# Interface edits in a nanobody against D,D-heptose 1,7-bisphosphate phosphatase

The target is D,D-heptose 1,7-bisphosphate phosphatase from Verrucomicrobiota.

Target sequence: MTKRAVFFDRDDTLIDNVPYLGDPEKVVLAEGARESLARLKAAGFLLFLVSNQSGVGRGWIRPDEVSAVNQAIVNRLGAPFFSKIYLSFAAPDDDPWGDRKPSPLLLWRASHEFGVALDRSFFVGDRIADVLCGRNAGCRTILLAAKEPKKEALRARRWAQSLADHIAPSLRAATDWILERVNRA

Starting nanobody, numbered sequentially: EVQLVESGGGLVQPGGSLRLSCAASGFPADNSYSIGWVRRAPGKGEELVARLNPKTGDTSYADSVKGRFTISADISKNTAYLQMNSLRVEDTAVYYCARANRGDYGSGSYLVYWGQGTLVTVSS

In silico complex, binder last:
Amino acid sequence: MTKRAVFFDRDDTLIDNVPYLGDPEKVVLAEGARESLARLKAAGFLLFLVSNQSGVGRGWIRPDEVSAVNQAIVNRLGAPFFSKIYLSFAAPDDDPWGDRKPSPLLLWRASHEFGVALDRSFFVGDRIADVLCGRNAGCRTILLAAKEPKKEALRARRWAQSLADHIAPSLRAATDWILERVNRA
Amino acid sequence: EVQLVESGGGLVQPGGSLRLSCAASGFPADNSYSIGWVRRAPGKGEELVARLNPKTGDTSYADSVKGRFTISADISKNTAYLQMNSLRVEDTAVYYCARANRGDYGSGSYLVYWGQGTLVTVSS
Repeated sequence: MTKRAVFFDRDDTLIDNVPYLGDPEKVVLAEGARESLARLKAAGFLLFLVSNQSGVGRGWIRPDEVSAVNQAIVNRLGAPFFSKIYLSFAAPDDDPWGDRKPSPLLLWRASHEFGVALDRSFFVGDRIADVLCGRNAGCRTILLAAKEPKKEALRARRWAQSLADHIAPSLRAATDWILERVNRA
Repeated sequence: EVQLVESGGGLVQPGGSLRLSCAASGFPADNSYSIGWVRRAPGKGEELVARLNPKTGDTSYADSVKGRFTISADISKNTAYLQMNSLRVEDTAVYYCARANRGDYGSGSYLVYWGQGTLVTVSS
């Protein structure tokens, strides 16, 4: 028997999206992020951040800039909510057998490292790569649909909606859905 | 619904053989994909042991299994196989089938689907 977890995407899930974000001053937490993480931690979940940071693989941002941004997120949250932050630096065109989402490898590492029962865990993210990553790892999946997607992403959004176990309009709603399953199970 | 289901795992003595199967369902009839077998062993992490492009027949193997393992596919049955010969204790792992399709959601992006795994135990 092992622990339960919630895995979160970073951009457009826990923070506002800034393409190739390297400046910690530009970090803006998503509405309800601190409250949602606190509620889940109080319910006994381990919390993880799982992010594709292809700007590093493309040479557009440095790993230390990614670290500074992630530290700013932690600082703005005001508490050490995450057990670990998992990053993939691979570009989208790189080998599909690596650790970039939708590969489940980073979730498998969390399961091994922290004793997480993935089939009793959740993945929250806003993109098809997040939903498929959670599905590939055997998690329940929540598509966070807080924003309208760009025109070119409409097909991917519809696909993510068809695959996700739940569609939530906010982090608060996603958290409510998760906690209802714990309380009623 | 898209599924990959592995079977054929079990307990086998060193030097023995097993054949793993990976049945795919819910995928479009399409040969723009590759198939891989990945294993997870305690203390060793993940290893891509074999991959195959079913259309071209191109294969590659990890050095740890080369000459002992053979990946193949039956396209008409939508099933991939991993023939494992001359098994060693260090081959003990959960073996996952995975299928990497090029998706429509981004140029150069892959959609990788994974099964739930099948346990292979090599022990005397």

All structures and binding effects described here are predicted by computation, not measured in a laboratory.

## The CDR3 loop and its neighbours

The variant with Y105T and G108N is predicted to impair binding. Originally, binder Tyr105 rests against target Ala156, while binder Gly108 grazes target Pro92 and Asp93. The variant cannot be placed reliably, so lost aromatic packing is only a possible cause.

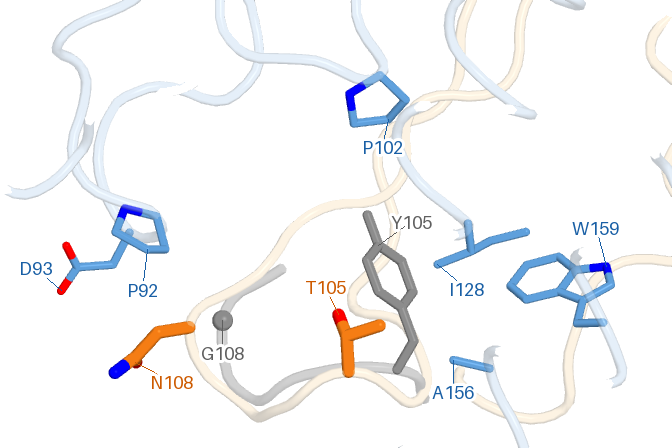
Y105T and G108N, with old side chains gray, new ones orange, and target residues including Pro92, Asp93 and Ala156 blue. Throughout, dashed lines are the polar contacts of just the one model drawn; the text follows the consensus of the predictions, so the two can differ.

Y110L with L111Y also lowers predicted affinity. Binder Tyr110 and Leu111 lie against target Pro96 and Leu132, respectively. Swapping them leaves the binding mode uncertain, suggesting that shape matters as well as hydrophobicity.

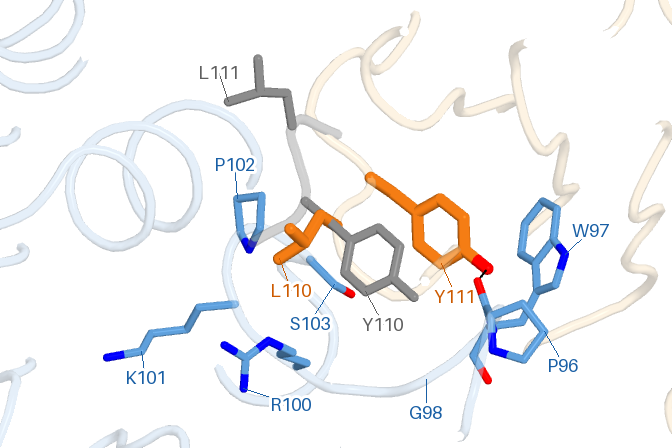
Y110L and L111Y near target Pro96, Trp97 and Pro102, with the old binder overlaid on the new pose.

With S34R and V112A, the modelled interface improves. In CDR1, Arg34 lies against target Trp97, which serine scarcely reached; arginine's long, cationic side chain suits an aromatic ring. Binder Ala112 keeps the backbone hydrogen bond to target Asn136, and binder Trp114 gains contact with target Ser103. Neither edit can be credited alone, and both enter the parent sequence, on which subsequent variants are built.

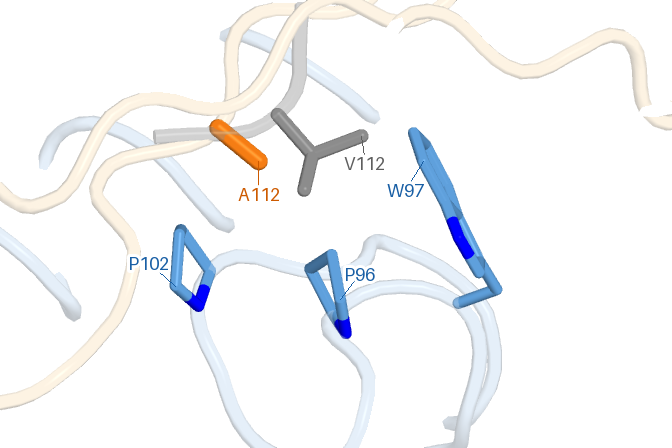
V112A with target Pro96, Trp97 and Pro102.

I35W with S109Y leaves predicted affinity about the same, and neither is kept. Binder residue 35 remains at the fringe of target Trp97. Unlike serine, binder Tyr109 hydrogen-bonds to target Arg58 and sits firmly against Pro92, but the loss of binder Arg34's packing on target Trp97 may offset this.

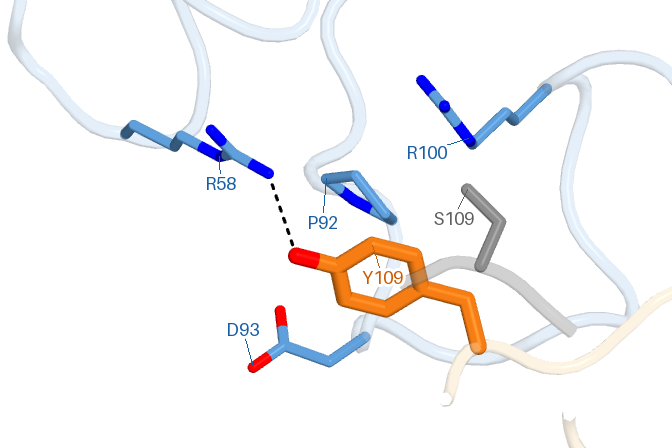
S109Y with target Arg58, Pro92, Asp93 and Arg100.

## The target's Trp97 loop and Arg155 helix

R51N and G106H are predicted to be tolerated, without displacing the parent sequence. CDR2 residue 51 trades a salt bridge with target Asp95 for contact with Trp97. Binder His106 hydrogen-bonds to target Arg127, whereas glycine only skimmed Glu152. Gains and losses may cancel.

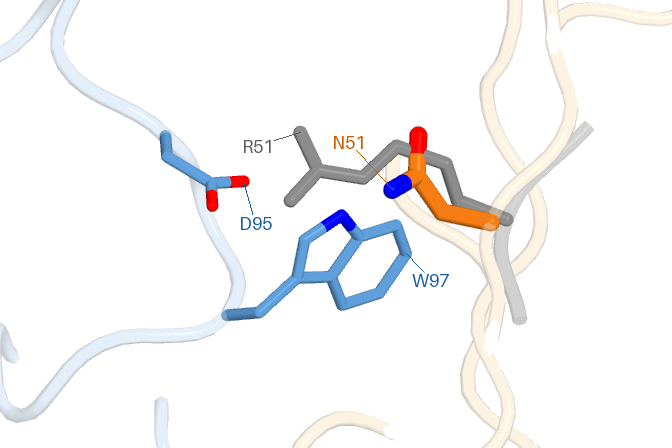
R51N with target Asp95 and Trp97.

The modelled interaction gets weaker with R51L and D104Y. Binder Leu51 meets target Trp97, and binder Tyr104 lies against target Arg155 and Trp159, but the former salt bridges to Asp95 and Arg155 are gone. The added packing apparently fails to replace that charge pairing.

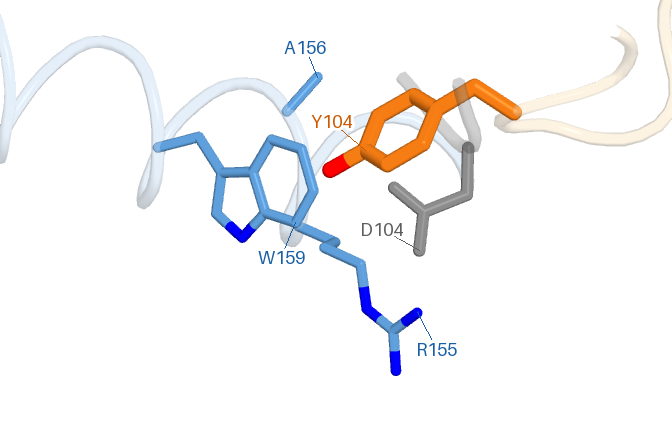
D104Y with target Arg155, Ala156 and Trp159.

Combining A100W with R102A is predicted to be severely damaging. In the parent sequence, Ala100 fits against target Pro96 and Arg102 forms a salt bridge with target Asp93. No dependable pose emerges; crowding by tryptophan and the missing charge could both contribute.

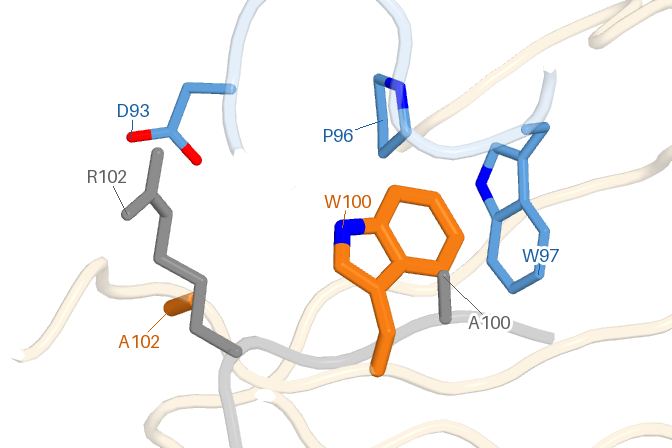
A100W and R102A with target Asp93, Pro96 and Trp97.

For R51Y with G106Y, predicted affinity is lower. Binder Tyr51 gives up the salt bridge to target Asp95 and leans on Trp97, while binder Tyr106 only brushes target Ile128. Unlike histidine at 106, it supplies no hydrogen bond that might compensate.

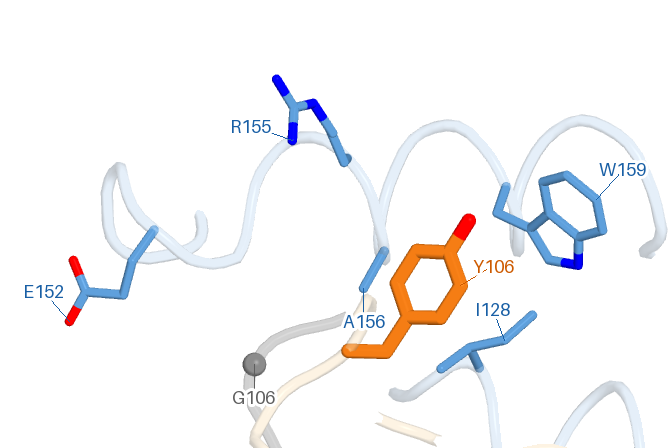
G106Y with target Ile128, Glu152, Arg155 and Trp159.

The R34I and A98I variant shows no clear change in predicted binding and is set aside. Both binder positions contact target Trp97 before and after, suggesting that branched hydrophobic side chains can also serve against this ring.

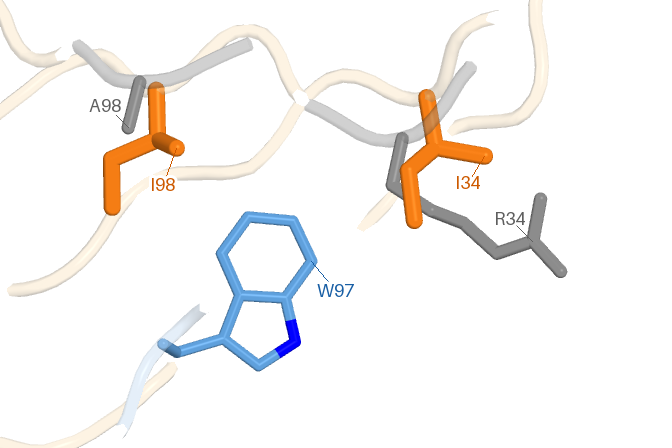
R34I and A98I with target Trp97.

I35E with R102T is likewise predicted to be tolerated but is not adopted. Binder residue 35 still hardly meets target Trp97. Binder Thr102 loses the salt bridge to target Asp93, while binder Tyr105 gains contact with target Arg155. That bridge seems dispensable, which casts more suspicion on A100W in the earlier pair.

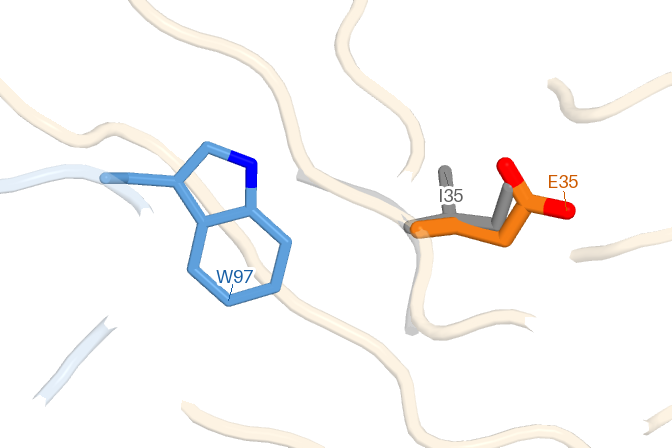
I35E with target Trp97.

With R34Y and R51Y, the modelled interface deteriorates sharply. The replaced binder arginines engaged target Trp97 and Asp95, respectively, and the variant has no trustworthy placement. Two tyrosines might crowd this loop, though no contacts confirm it.

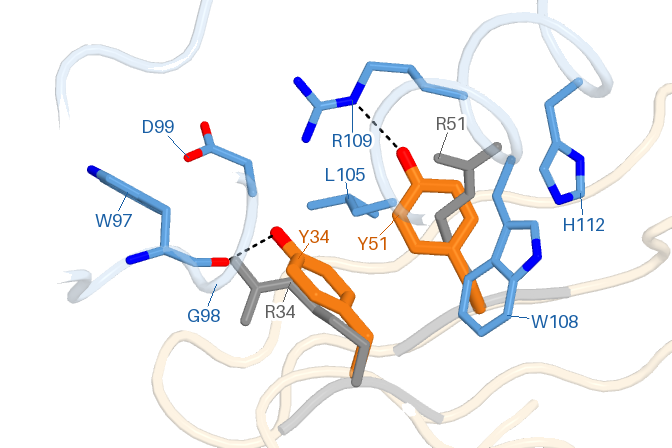
R34Y and R51Y near target Trp97, Leu105 and Trp108, with the old binder overlaid on the new pose.

I35L and Y105W make little difference to predicted affinity, so the parent sequence stands. Binder Leu35 stays peripheral to target Trp97. Binder Trp105 settles against target Ala156, which the parent's tyrosine touches only lightly, so a larger ring appears to fit without clear benefit.

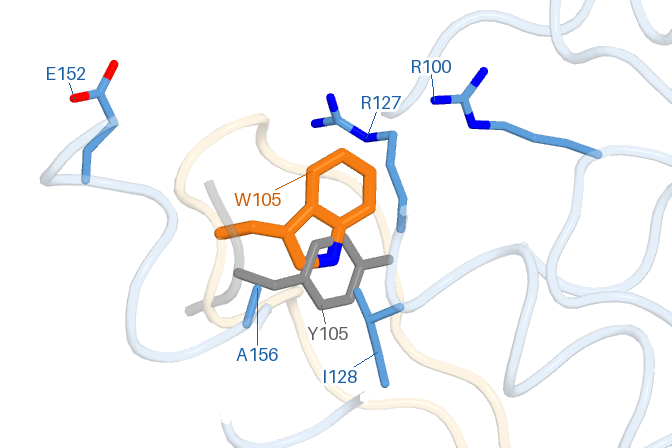
Y105W with target Arg127, Ile128, Glu152 and Ala156.

A100R with D104V is predicted to impair binding. Binder Arg100 still meets target Pro96, but binder Val104 loses both packing and charge pairing with target Arg155. Binder Arg34 and Tyr110 also lose their hold on target Trp97 and Pro96, respectively. Bulk at 100 may disturb these neighbours, compounding the loss of the aspartate.

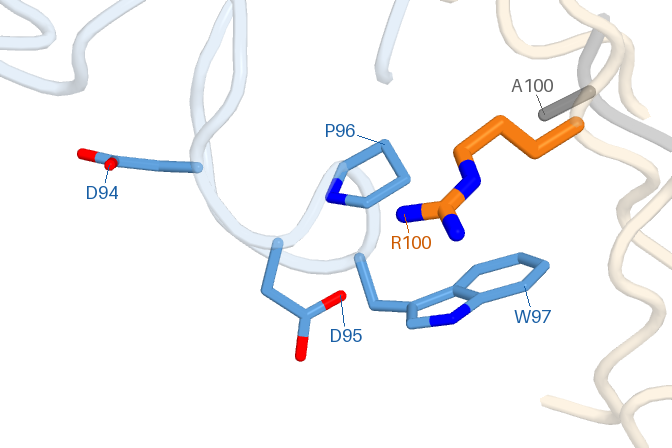
A100R with target Asp94, Asp95, Pro96 and Trp97.

## Contacts around target Asn136, Trp97 and Ala156

G106D with the reversion A112V weakens the modelled interaction. Binder Asp106 finds no stable partner, where glycine lay near target Glu152, and binder residue 112 keeps its backbone bond to target Asn136. These contacts do not explain the decline.

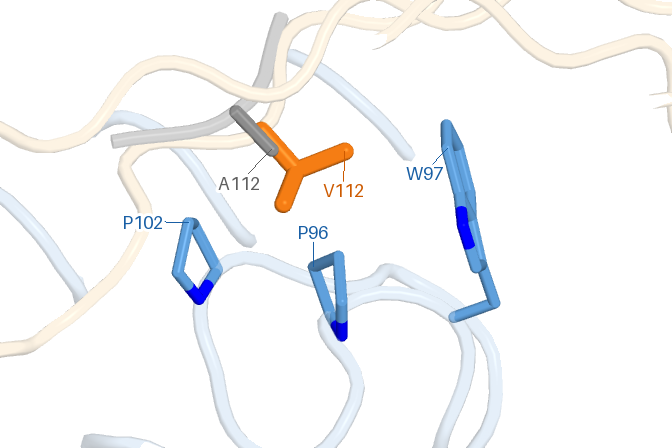
A112V with target Pro96, Trp97 and Pro102.

R51H and R102K are predicted to be advantageous, and both join the parent sequence. Binder His51 rests on target Trp97 instead of pairing with Asp95, and binder Lys102 retains only a glancing contact with target Asp93. Neither salt bridge therefore seems essential. Histidine's compact ring may suit Trp97, although the edits are not tested separately.

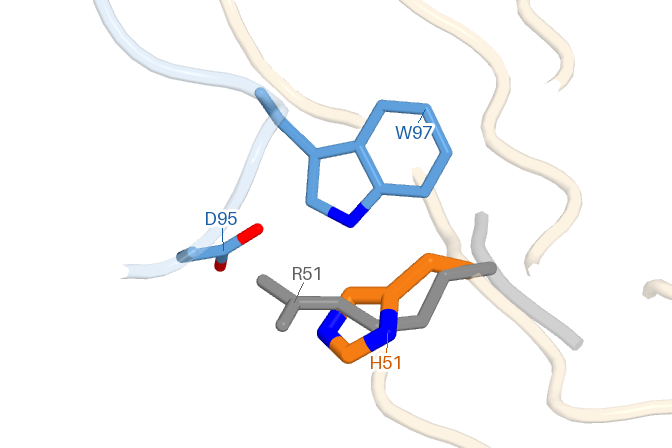
R51H with target Asp95 and Trp97.

For Y110L with A112F, predicted affinity is far lower. Beforehand, binder Tyr110 covers target Pro96 and binder Ala112 bonds through its backbone to target Asn136; afterwards, the pose is unreliable. Both variants containing Y110L behave this way, hinting that aromatic packing on proline matters. Phenylalanine may also be too large at 112.

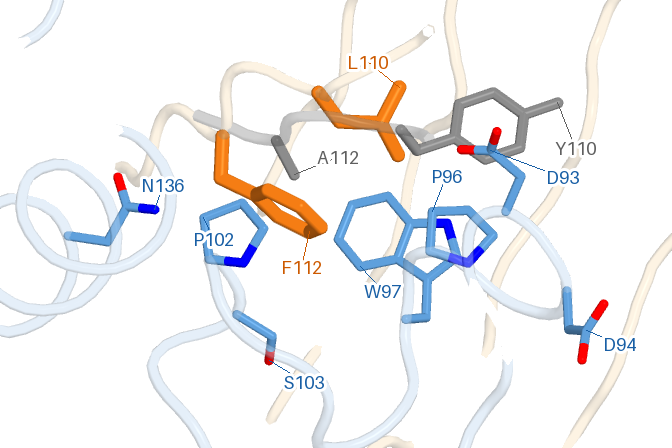
Y110L and A112F with target Pro96, Trp97, Pro102 and Asn136.

With G103Y and S107D, the modelled interaction gets stronger, and this variant becomes the parent sequence. Neither binder position had a steady partner before. Tyr103 now lies against target Ala156 and hydrogen-bonds to its backbone, while binder Asp107 meets target Pro92. This broader CDR3 contact plausibly outweighs binder Tyr105's lost packing on target Trp159.

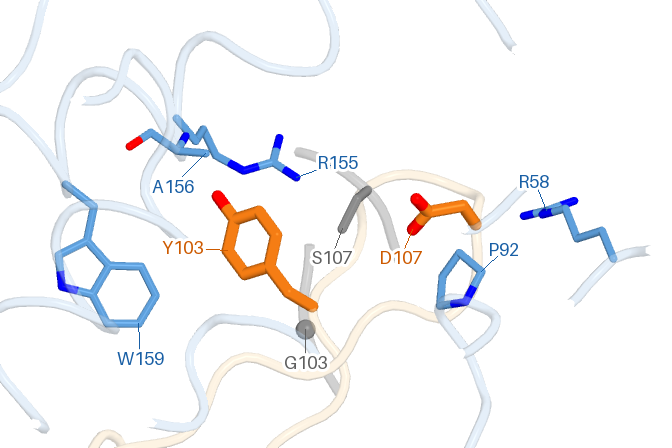
G103Y and S107D with target Arg58, Pro92, Ala156 and Trp159.

R34E with the reversion D107S is predicted to be damaging. Binder residue 34 largely withdraws from target Trp97, and binder Ser107 leaves target Pro92 for a faint contact with Arg127. Either loss could be responsible; a carboxylate is generally a poorer partner than arginine for an aromatic face.

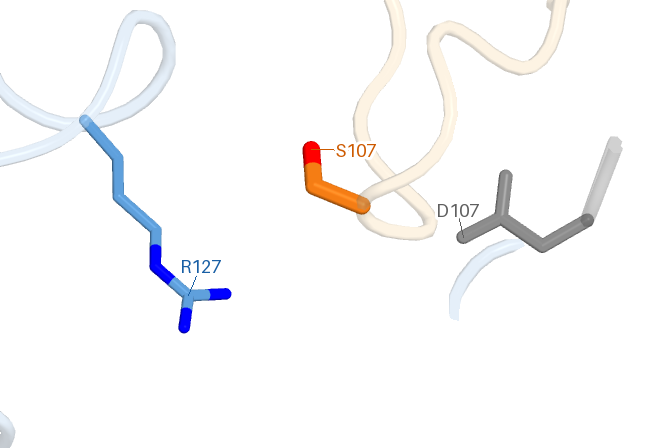
D107S near target Arg127, with the old binder overlaid on the new pose.

## The whole interface

The best design carries S34R, R51H, R102K, G103Y, S107D and V112A. Its interface is confidently modelled, and it is predicted to bind far better than the starting nanobody.

Final sequence: EVQLVESGGGLVQPGGSLRLSCAASGFPADNSYRIGWVRRAPGKGEELVAHLNPKTGDTSYADSVKGRFTISADISKNTAYLQMNSLRVEDTAVYYCARANKYDYGDGSYLAYWGQGTLVTVSS

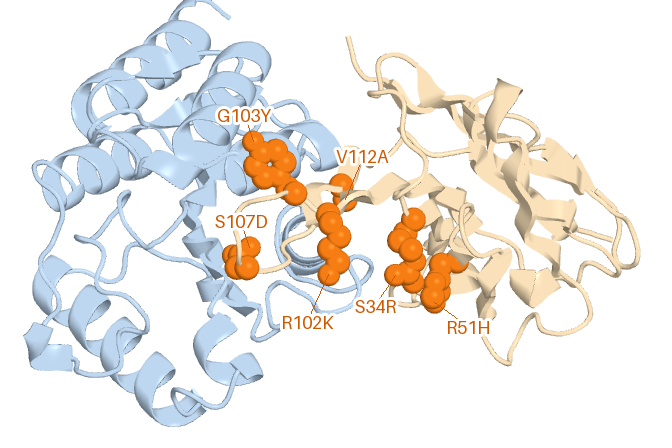
The final complex, with the target pale blue, the binder pale orange and side chains that differ from the start as orange spheres.

The predictions favor a binder that surrounds target Pro96 and Trp97, using Arg34, Leu48, His51, Ala98, a small residue at 100 and an aromatic ring at 110. Salt bridges to target Asp93 and Asp95 appear optional. Elsewhere in CDR3, they favor Tyr103 and an aromatic residue at 105 against target Ala156, Asp107 beside target Pro92, and Leu111 and Tyr113 over target Leu132 and Trp159.

The framework, never edited here, also carries the modelled interface. Binder Arg40, Glu46, Tyr96 and Trp114 gather around target Trp108, and binder Glu1 and Glu46 pair with target Arg135 and Arg109. Backbone hydrogen bonds link binder Trp114 and the nearby CDR3 residue Ala112 to target Asn136.

Because the edits come in pairs, preferences at single positions remain inferences. The predictions argue against bulk at binder positions 100 and 112, tyrosine at 34 or 51, glutamate at 34, and removing the rings at 105 or 110. They also favor keeping binder Asp104, although its salt bridge to target Arg155 is not among the final design's contacts.